# Mutating a nanobody against a HicB-like antitoxin

The target is a bacterial protein with a HicB-like antitoxin domain.

Target sequence: MVDTAAARSALECGSEAAAAAALANGMRYVVIIEKGASSFGAYVPDLPGCAAVGETREEALRLIRKAVDLHVSSMREHGDPLPEPTSSTEYVQV

Starting nanobody, numbered sequentially along the chain: QVQLQESGGGLVMTGGSLRLSCAVSGRTVSIAALAWFRQAPGKEREFVSGMLLQDGTTYSADSVKDRFTISRDKTKNTVYLQMNSLKPEDTAVYYCAATNLLYPGGEFDPGNMNYWGQGTQVTVSS

The predicted pose of the binder on its target:
Amino acid sequence: MVDTAAARSALECGSEAAAAAALANGMRYVVIIEKGASSFGAYVPDLPGCAAVGETREEALRLIRKAVDLHVSSMREHGDPLPEPTSSTEYVQV
Amino acid sequence: QVQLQESGGGLVMTGGSLRLSCAVSGRTVSIAALAWFRQAPGKEREFVSGMLLQDGTTYSADSVKDRFTISRDKTKNTVYLQMNSLKPEDTAVYYCAATNLLYPGGEFDPGNMNYWGQGTQVTVSS
């Protein structure tokens, strides 16, 4: 499954998720979008427990952004540091 | 559009059992978790038990974890709450709820729930 935002850059360079994360001055996290039979799932490898389900890819992406925002807000409220992003994506030709 | 309809409430004696059902209809493939909440008169709505649908992991509030069990029948799109060893303090309106997103520590916050049923009354008498 491929993140739409990463597709512009990653389809040619092997990482859709990395290209989608436009940053003002903060961290970027890889988002994985999985296409199911009738829905789309999304999760963030470096933020375990953030997940979302949508009827479309666009909805799943919107929802996972919301889940990340909620998680980050909760961490800031409790004084917890944000985890370092350690995940990246690559494509290999088969 | 997800619709939730509870049933199975009623009057039961202390120590008794009830099984609540929540029929889930509509676009059920767009749900990440299902949960039961309850609200007693004059109190805020509180979490009872919930299930993450991807892997079936369940959670229960400490006050009920040894007595209540959440389960699911995928073929009927129905989630259940088996309530055993009922006490008068379990008297409340019980609500089924669902959400399409999860984040650590807030999965079952009432504000994270997108869909709610109308509720079913459970009354436990002495």

Every structure here is predicted, and every statement about binding is computed from those models rather than measured.

## CDR3 and the target's strand

The first mutant changes the nanobody's Val29 to Tyr, Asn100 to Trp and Asn112 to Ser. Computed binding goes down sharply, and the model cannot place the nanobody reliably. In the starting design, Val29 rests on target Ser38 and Ser39, while Asn112 only grazes target Leu70. Asn100 makes a backbone hydrogen bond with target Val53 and leans on target Leu63. A bulky indole may crowd that spot, though the other mutations could share the blame.

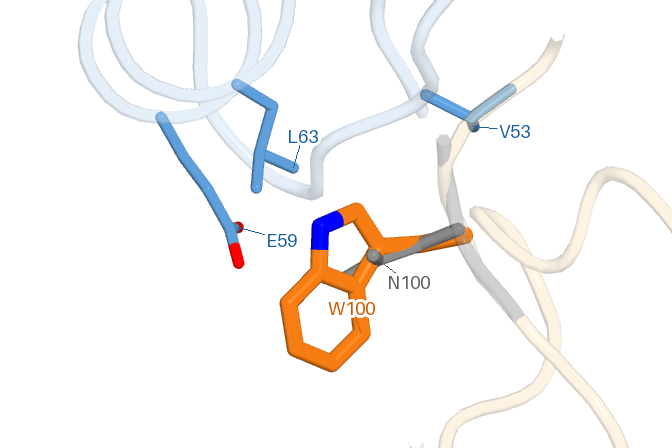
Asn100 to Trp, overlaid on the earlier pose near target Val53, Glu59 and Leu63, with the old side chain gray, the new one orange and target residues blue. These views use one predicted model apiece and draw its polar contacts as dashes; the text counts only contacts that most of the models share.

Changing Asn100 to Thr and Leu101 to Val also sends computed binding far down. Thr100 keeps the backbone bond but no longer reaches target Leu63. Leu101 lay against target Ala52, Lys66 and Ala67, whereas Val101 meets Leu63 and Ala67. Both new side chains branch close to the backbone and probably lack reach. The nanobody's Val29 also loses its contacts.

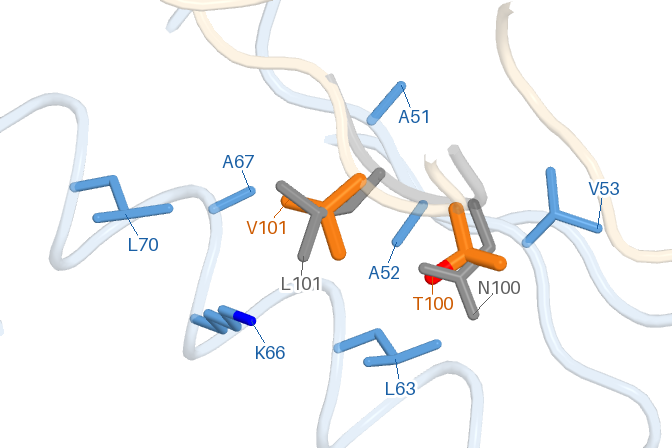
Leu101 to Val and Asn100 to Thr, with target Ala52, Val53, Leu63, Lys66 and Ala67.

Next come Leu34 to Asn, Asn100 to Asp and Leu101 to Ala. Computed binding drops steeply, leaving no trustworthy pose. Asp100 would bring a negative charge near target Glu59, and Ala101 gives up most of leucine's hydrophobic surface. The nanobody's Leu34 had no consistent target contact, so any effect there is probably indirect.

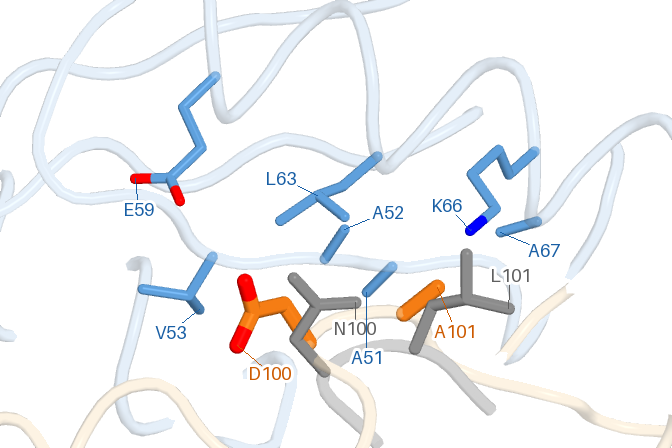
Leu101 to Ala and Asn100 to Asp, near target Ala52, Val53, Glu59, Leu63 and Lys66.

With Val29 to Leu and Leu102 to Ile, computed binding goes up, and this mutant becomes the running best. The contacts do not explain why. Leu29 gives up valine's contacts with the target serines, and Ile102, like leucine, touches target Ala51 and bonds to its backbone. Isoleucine favors an extended backbone, which might steady that pairing, but neither mutation is tested alone.

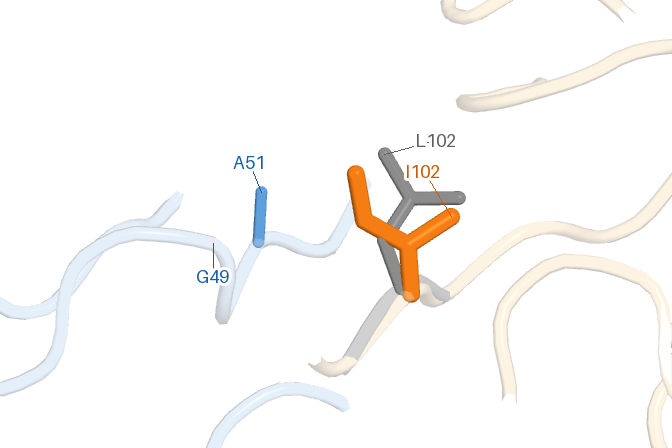
Leu102 to Ile, beside target Gly49 and Ala51.

Combining Ala32 to Ile, Leu101 to Val and Ile102 to Leu brings computed binding down from the running best. Ile32 lies across target Ala51, Ala52 and Val53, where alanine only brushed Val53. Val101 again trades target Ala52 and Lys66 for Leu63, and Leu102 retains the Ala51 contacts. The added CDR1 contact is evidently not enough to make this combination pay.

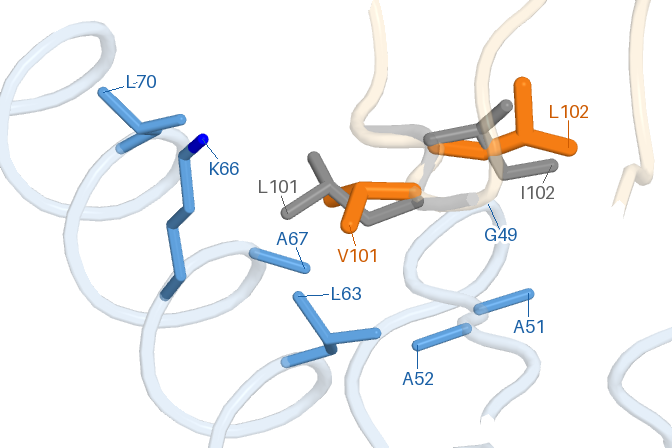
Leu101 to Val and Ile102 to Leu, with target Ala51, Ala52, Leu63, Lys66 and Ala67.

## The helix face and the loop around target Gly49

Arg27 to His and Tyr103 to Arg together take computed binding a long way down, and the pose becomes uncertain. Arg27 formed a salt bridge with target Glu55, which a shorter, mostly neutral histidine is unlikely to preserve. Tyr103 covered target Leu70 and His71, and a flexible, charged arginine is probably a poor substitute for its ring.

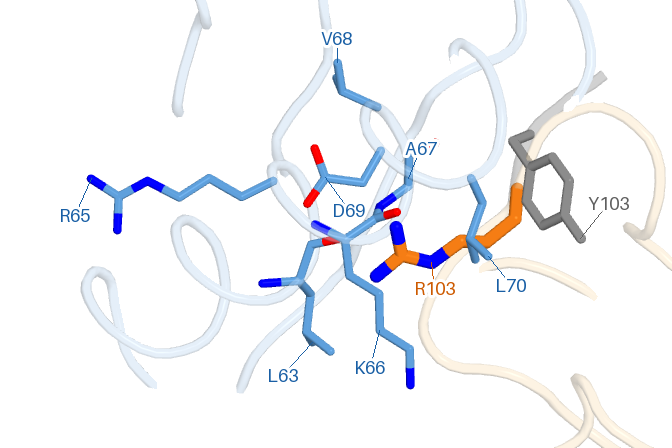
Tyr103 to Arg, overlaid on the earlier pose near target Lys66, Ala67, Asp69 and Leu70.

The next mutant carries Leu101 to Ala, Ile102 to Leu and Pro104 to Ser. Computed binding falls heavily, with no dependable placement. Pro104 sat against target Gly49 and His71, and serine lacks both its nonpolar ring and its rigidity. Losing these along with the bulk of Leu101 plausibly leaves CDR3 too little grip.

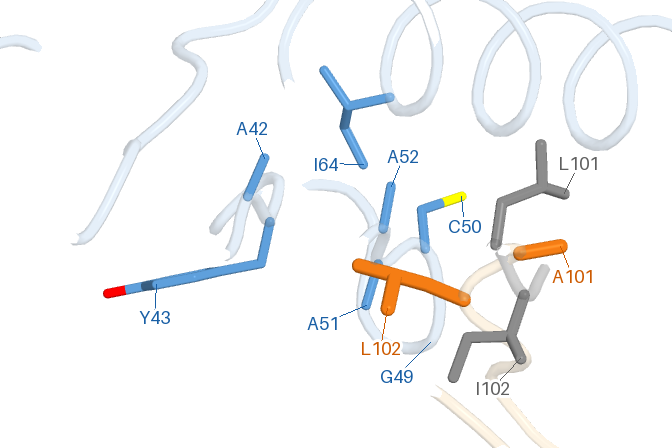
Ile102 to Leu and Leu101 to Ala, overlaid on the earlier pose near target Gly49, Cys50, Ala51 and Ala52.

For Ile31 to Val, Ile102 to Tyr and Pro104 to Tyr, computed binding goes down. Yet the interface grows. Tyr102 keeps the target Ala51 contacts and adds Gly49 and Cys50. Tyr104 leaves target Gly49, forms hydrogen bonds with His71 and Asp80, and reaches Ser74, Met75 and His78. Val31 skims target Val53, as isoleucine did. The contacts give no clear reason for the loss, though removing proline may loosen the loop.

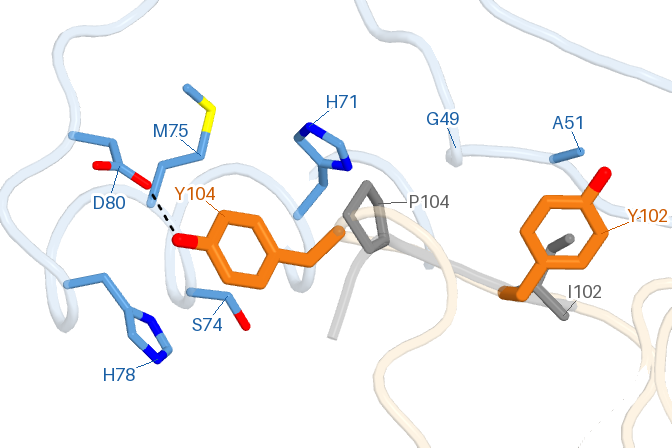
Pro104 to Tyr and Ile102 to Tyr, with target Gly49, Ala51, His71, Ser74, Met75, His78 and Asp80.

## Between the target's strand and helix

Pairing Asn100 to Val with Ile102 to Phe drives computed binding far down. Both backbone bonds survive, but Val100 loses target Leu63, and Phe102 lies against target Gly49 instead of Ala51. The nanobody's Leu101 also slips off target Ala52. New contacts from its Leu52, Gln54 and Pro104 to target Gly49, Tyr43 and Cys50, respectively, suggest a shifted fit that does not compensate.

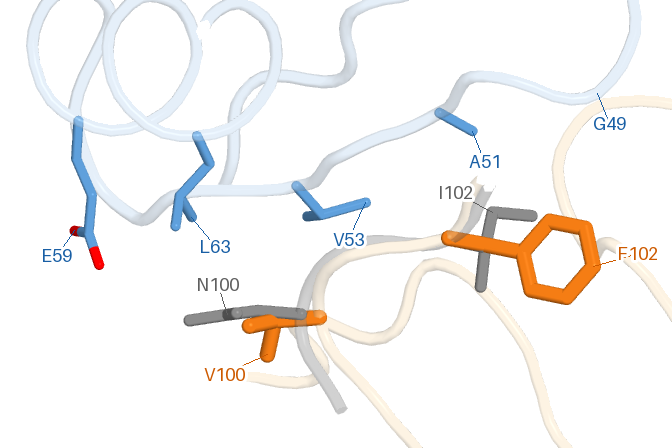
Asn100 to Val and Ile102 to Phe, with target Gly49, Ala51, Val53, Glu59 and Leu63.

Ser30 to Ala, Asn100 to Lys and Leu101 to Tyr follow. Computed binding goes up, and all three are carried into the new running best. Lys100 keeps asparagine's contacts with target Val53 and Leu63 and adds a salt bridge to Glu59. Tyr101 retains leucine's contacts and extends to target Leu63 and Leu70. Ala30 touches target Val53 and Gly54, as serine did. The charge pair and broader hydrophobic cover are both plausible contributors, but their effects cannot be separated.

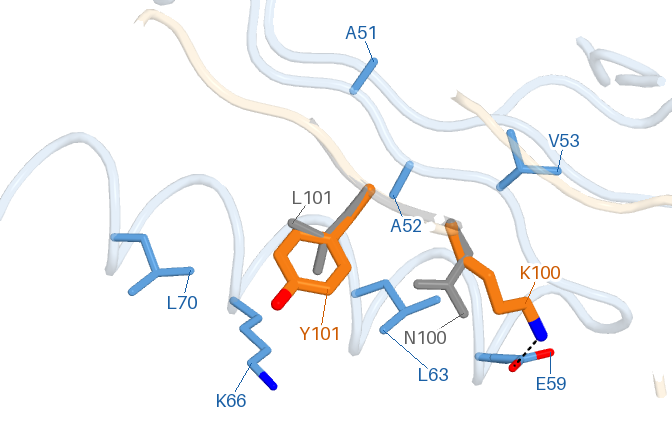
Leu101 to Tyr and Asn100 to Lys, with target Ala52, Val53, Glu59, Leu63, Lys66 and Leu70.

Against this running best, Leu29 to Val, Tyr101 to Ala and Ile102 to Leu make computed binding go down. Ala101 only skims the target surface that tyrosine covered, and it loses Lys66 and Leu70 entirely, which is a likely cause. Contacts at nanobody positions 29 and 102 are unchanged, but the salt bridge from its Arg27 to target Glu55 disappears.

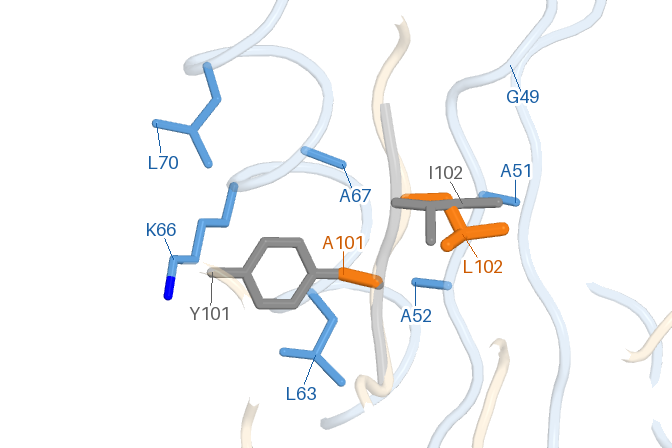
Tyr101 to Ala and Ile102 to Leu, with target Ala51, Ala52, Leu63, Lys66, Ala67 and Leu70.

Lys100 to Gly plus Tyr103 to Ser produces a large drop in computed binding, and the model finds no convincing pose. Glycine has no side chain to reach target Glu59 or Leu63. Serine is probably too small to replace Tyr103, which in the running best spans target Ala67, Leu70 and His71.

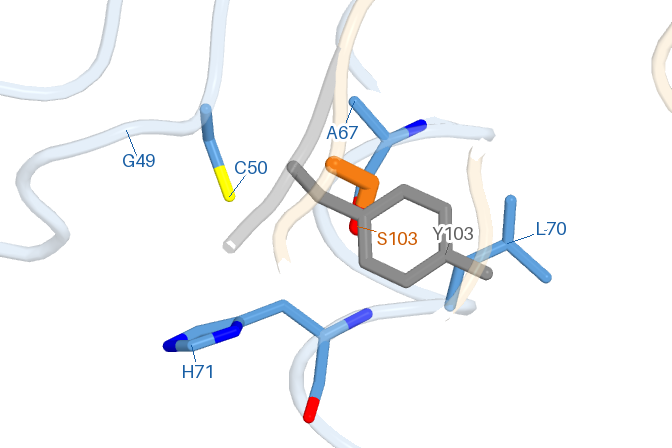
Tyr103 to Ser, with target Gly49, Ala67, Leu70 and His71.

After Leu53 to Phe, Lys100 to Trp and Ile102 to Met, computed binding is much lower and the placement unreliable. Tryptophan cannot form lysine's salt bridge with target Glu59, and methionine puts a flexible chain where compact isoleucine met target Ala51. The nanobody's Leu53, in CDR2, had no lasting target contact, so its role is unclear.

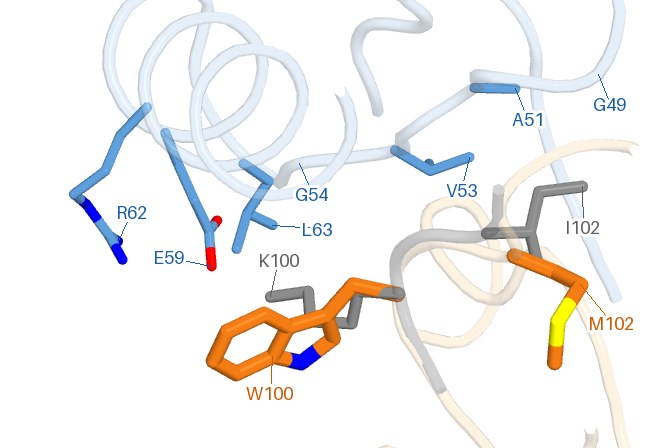
Lys100 to Trp and Ile102 to Met, overlaid on the earlier pose near target Ala51, Val53, Glu59 and Leu63.

## CDR1 and CDR3 along the strand

The mutant with Ala30 to Pro, Leu53 to Ile and Ile102 to Asn sees computed binding plunge, with no settled pose. Proline could distort CDR1 where Ala30 meets target Val53 and Gly54, and Asn102 brings a polar amide to the nonpolar contact with target Ala51. Any contribution from the nanobody's Ile53 is unknown.

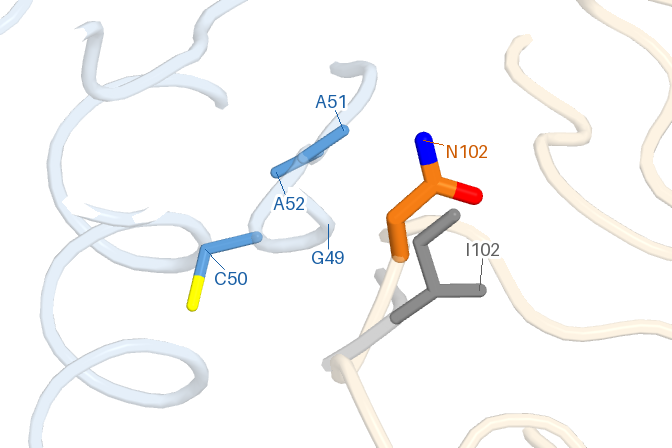
Ile102 to Asn, overlaid on the earlier pose near target Gly49, Cys50, Ala51 and Ala52.

Thr28 to Met, Lys100 to Tyr and Tyr103 to His together push computed binding well down, and the docking is again doubtful. Thr28 had rested against target Glu55. Tyr100 removes the positive charge facing target Glu59, while the smaller, more polar His103 may cover the target's helix less well.

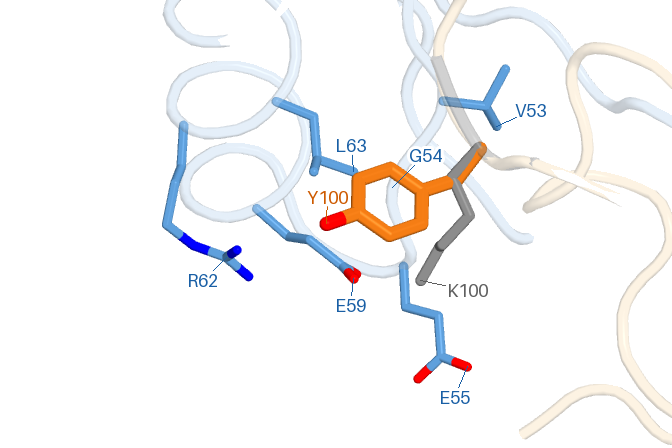
Lys100 to Tyr, overlaid on the earlier pose near target Val53, Glu59, Arg62 and Leu63.

With Thr28 to Ile and Ile102 to Met, computed binding goes down substantially. Ile28 loses threonine's contact with target Glu55, and Met102 keeps the backbone bond to target Ala51 but no longer nestles against it. CDR1 seems to shift: its Ala30 leaves target Val53, while Arg27 presses against target Glu55 and Leu29 gains a backbone hydrogen bond to target Ser39. The lost contacts appear to outweigh the new ones.

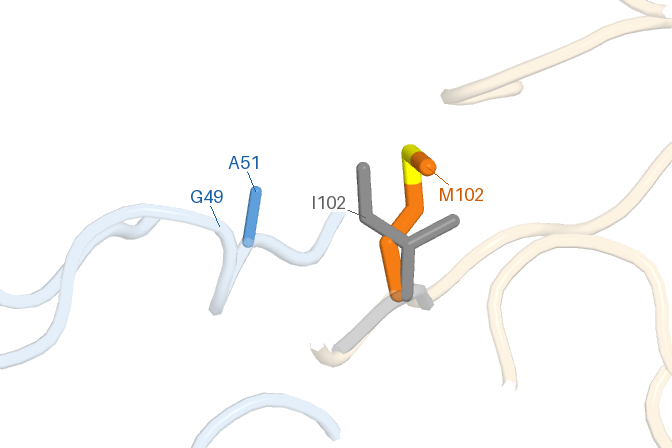
Ile102 to Met, beside target Gly49 and Ala51.

## What this target wants

The best design overall carries Val29 to Leu, Ser30 to Ala, Asn100 to Lys, Leu101 to Tyr and Leu102 to Ile. Its computed binding is far above that of the starting nanobody, and its interface is predicted with confidence.

Final sequence: QVQLQESGGGLVMTGGSLRLSCAVSGRTLAIAALAWFRQAPGKEREFVSGMLLQDGTTYSADSVKDRFTISRDKTKNTVYLQMNSLKPEDTAVYYCAATKYIYPGGEFDPGNMNYWGQGTQVTVSS

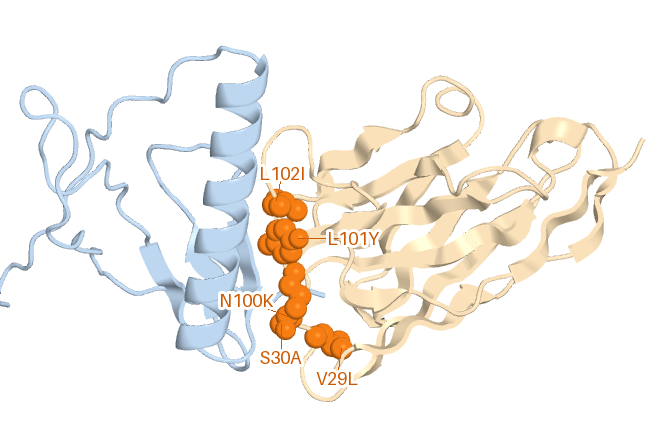
The whole final complex, with the target pale blue, the nanobody pale orange and side chains that differ from the start as orange spheres.

The predictions favor a CDR3 that pairs with the target's strand, through backbone bonds from nanobody positions 100 and 102 to target Val53 and Ala51. Those bonds also survive in poorer mutants, so side chains appear to matter too. Position 100 favors lysine, which reaches past target Leu63 to Glu59. Position 101 favors a large side chain, with tyrosine spanning from target Ala52 to the helix, and position 102 favors a compact hydrophobic one such as isoleucine. Tyr103 covers target Ala67, Leu70 and His71, and Pro104 fits against Gly49 and His71.

In CDR1, the models favor keeping Arg27 and Thr28 beside target Glu55, and a small residue at position 30 against target Val53 and Gly54.

Because the mutations always come in groups, the warnings are inferences. The predictions argue against aromatic, acidic or beta-branched residues or glycine at nanobody position 100, small residues at 101, aromatic or polar residues or methionine at 102, and replacing Tyr103 or Pro104.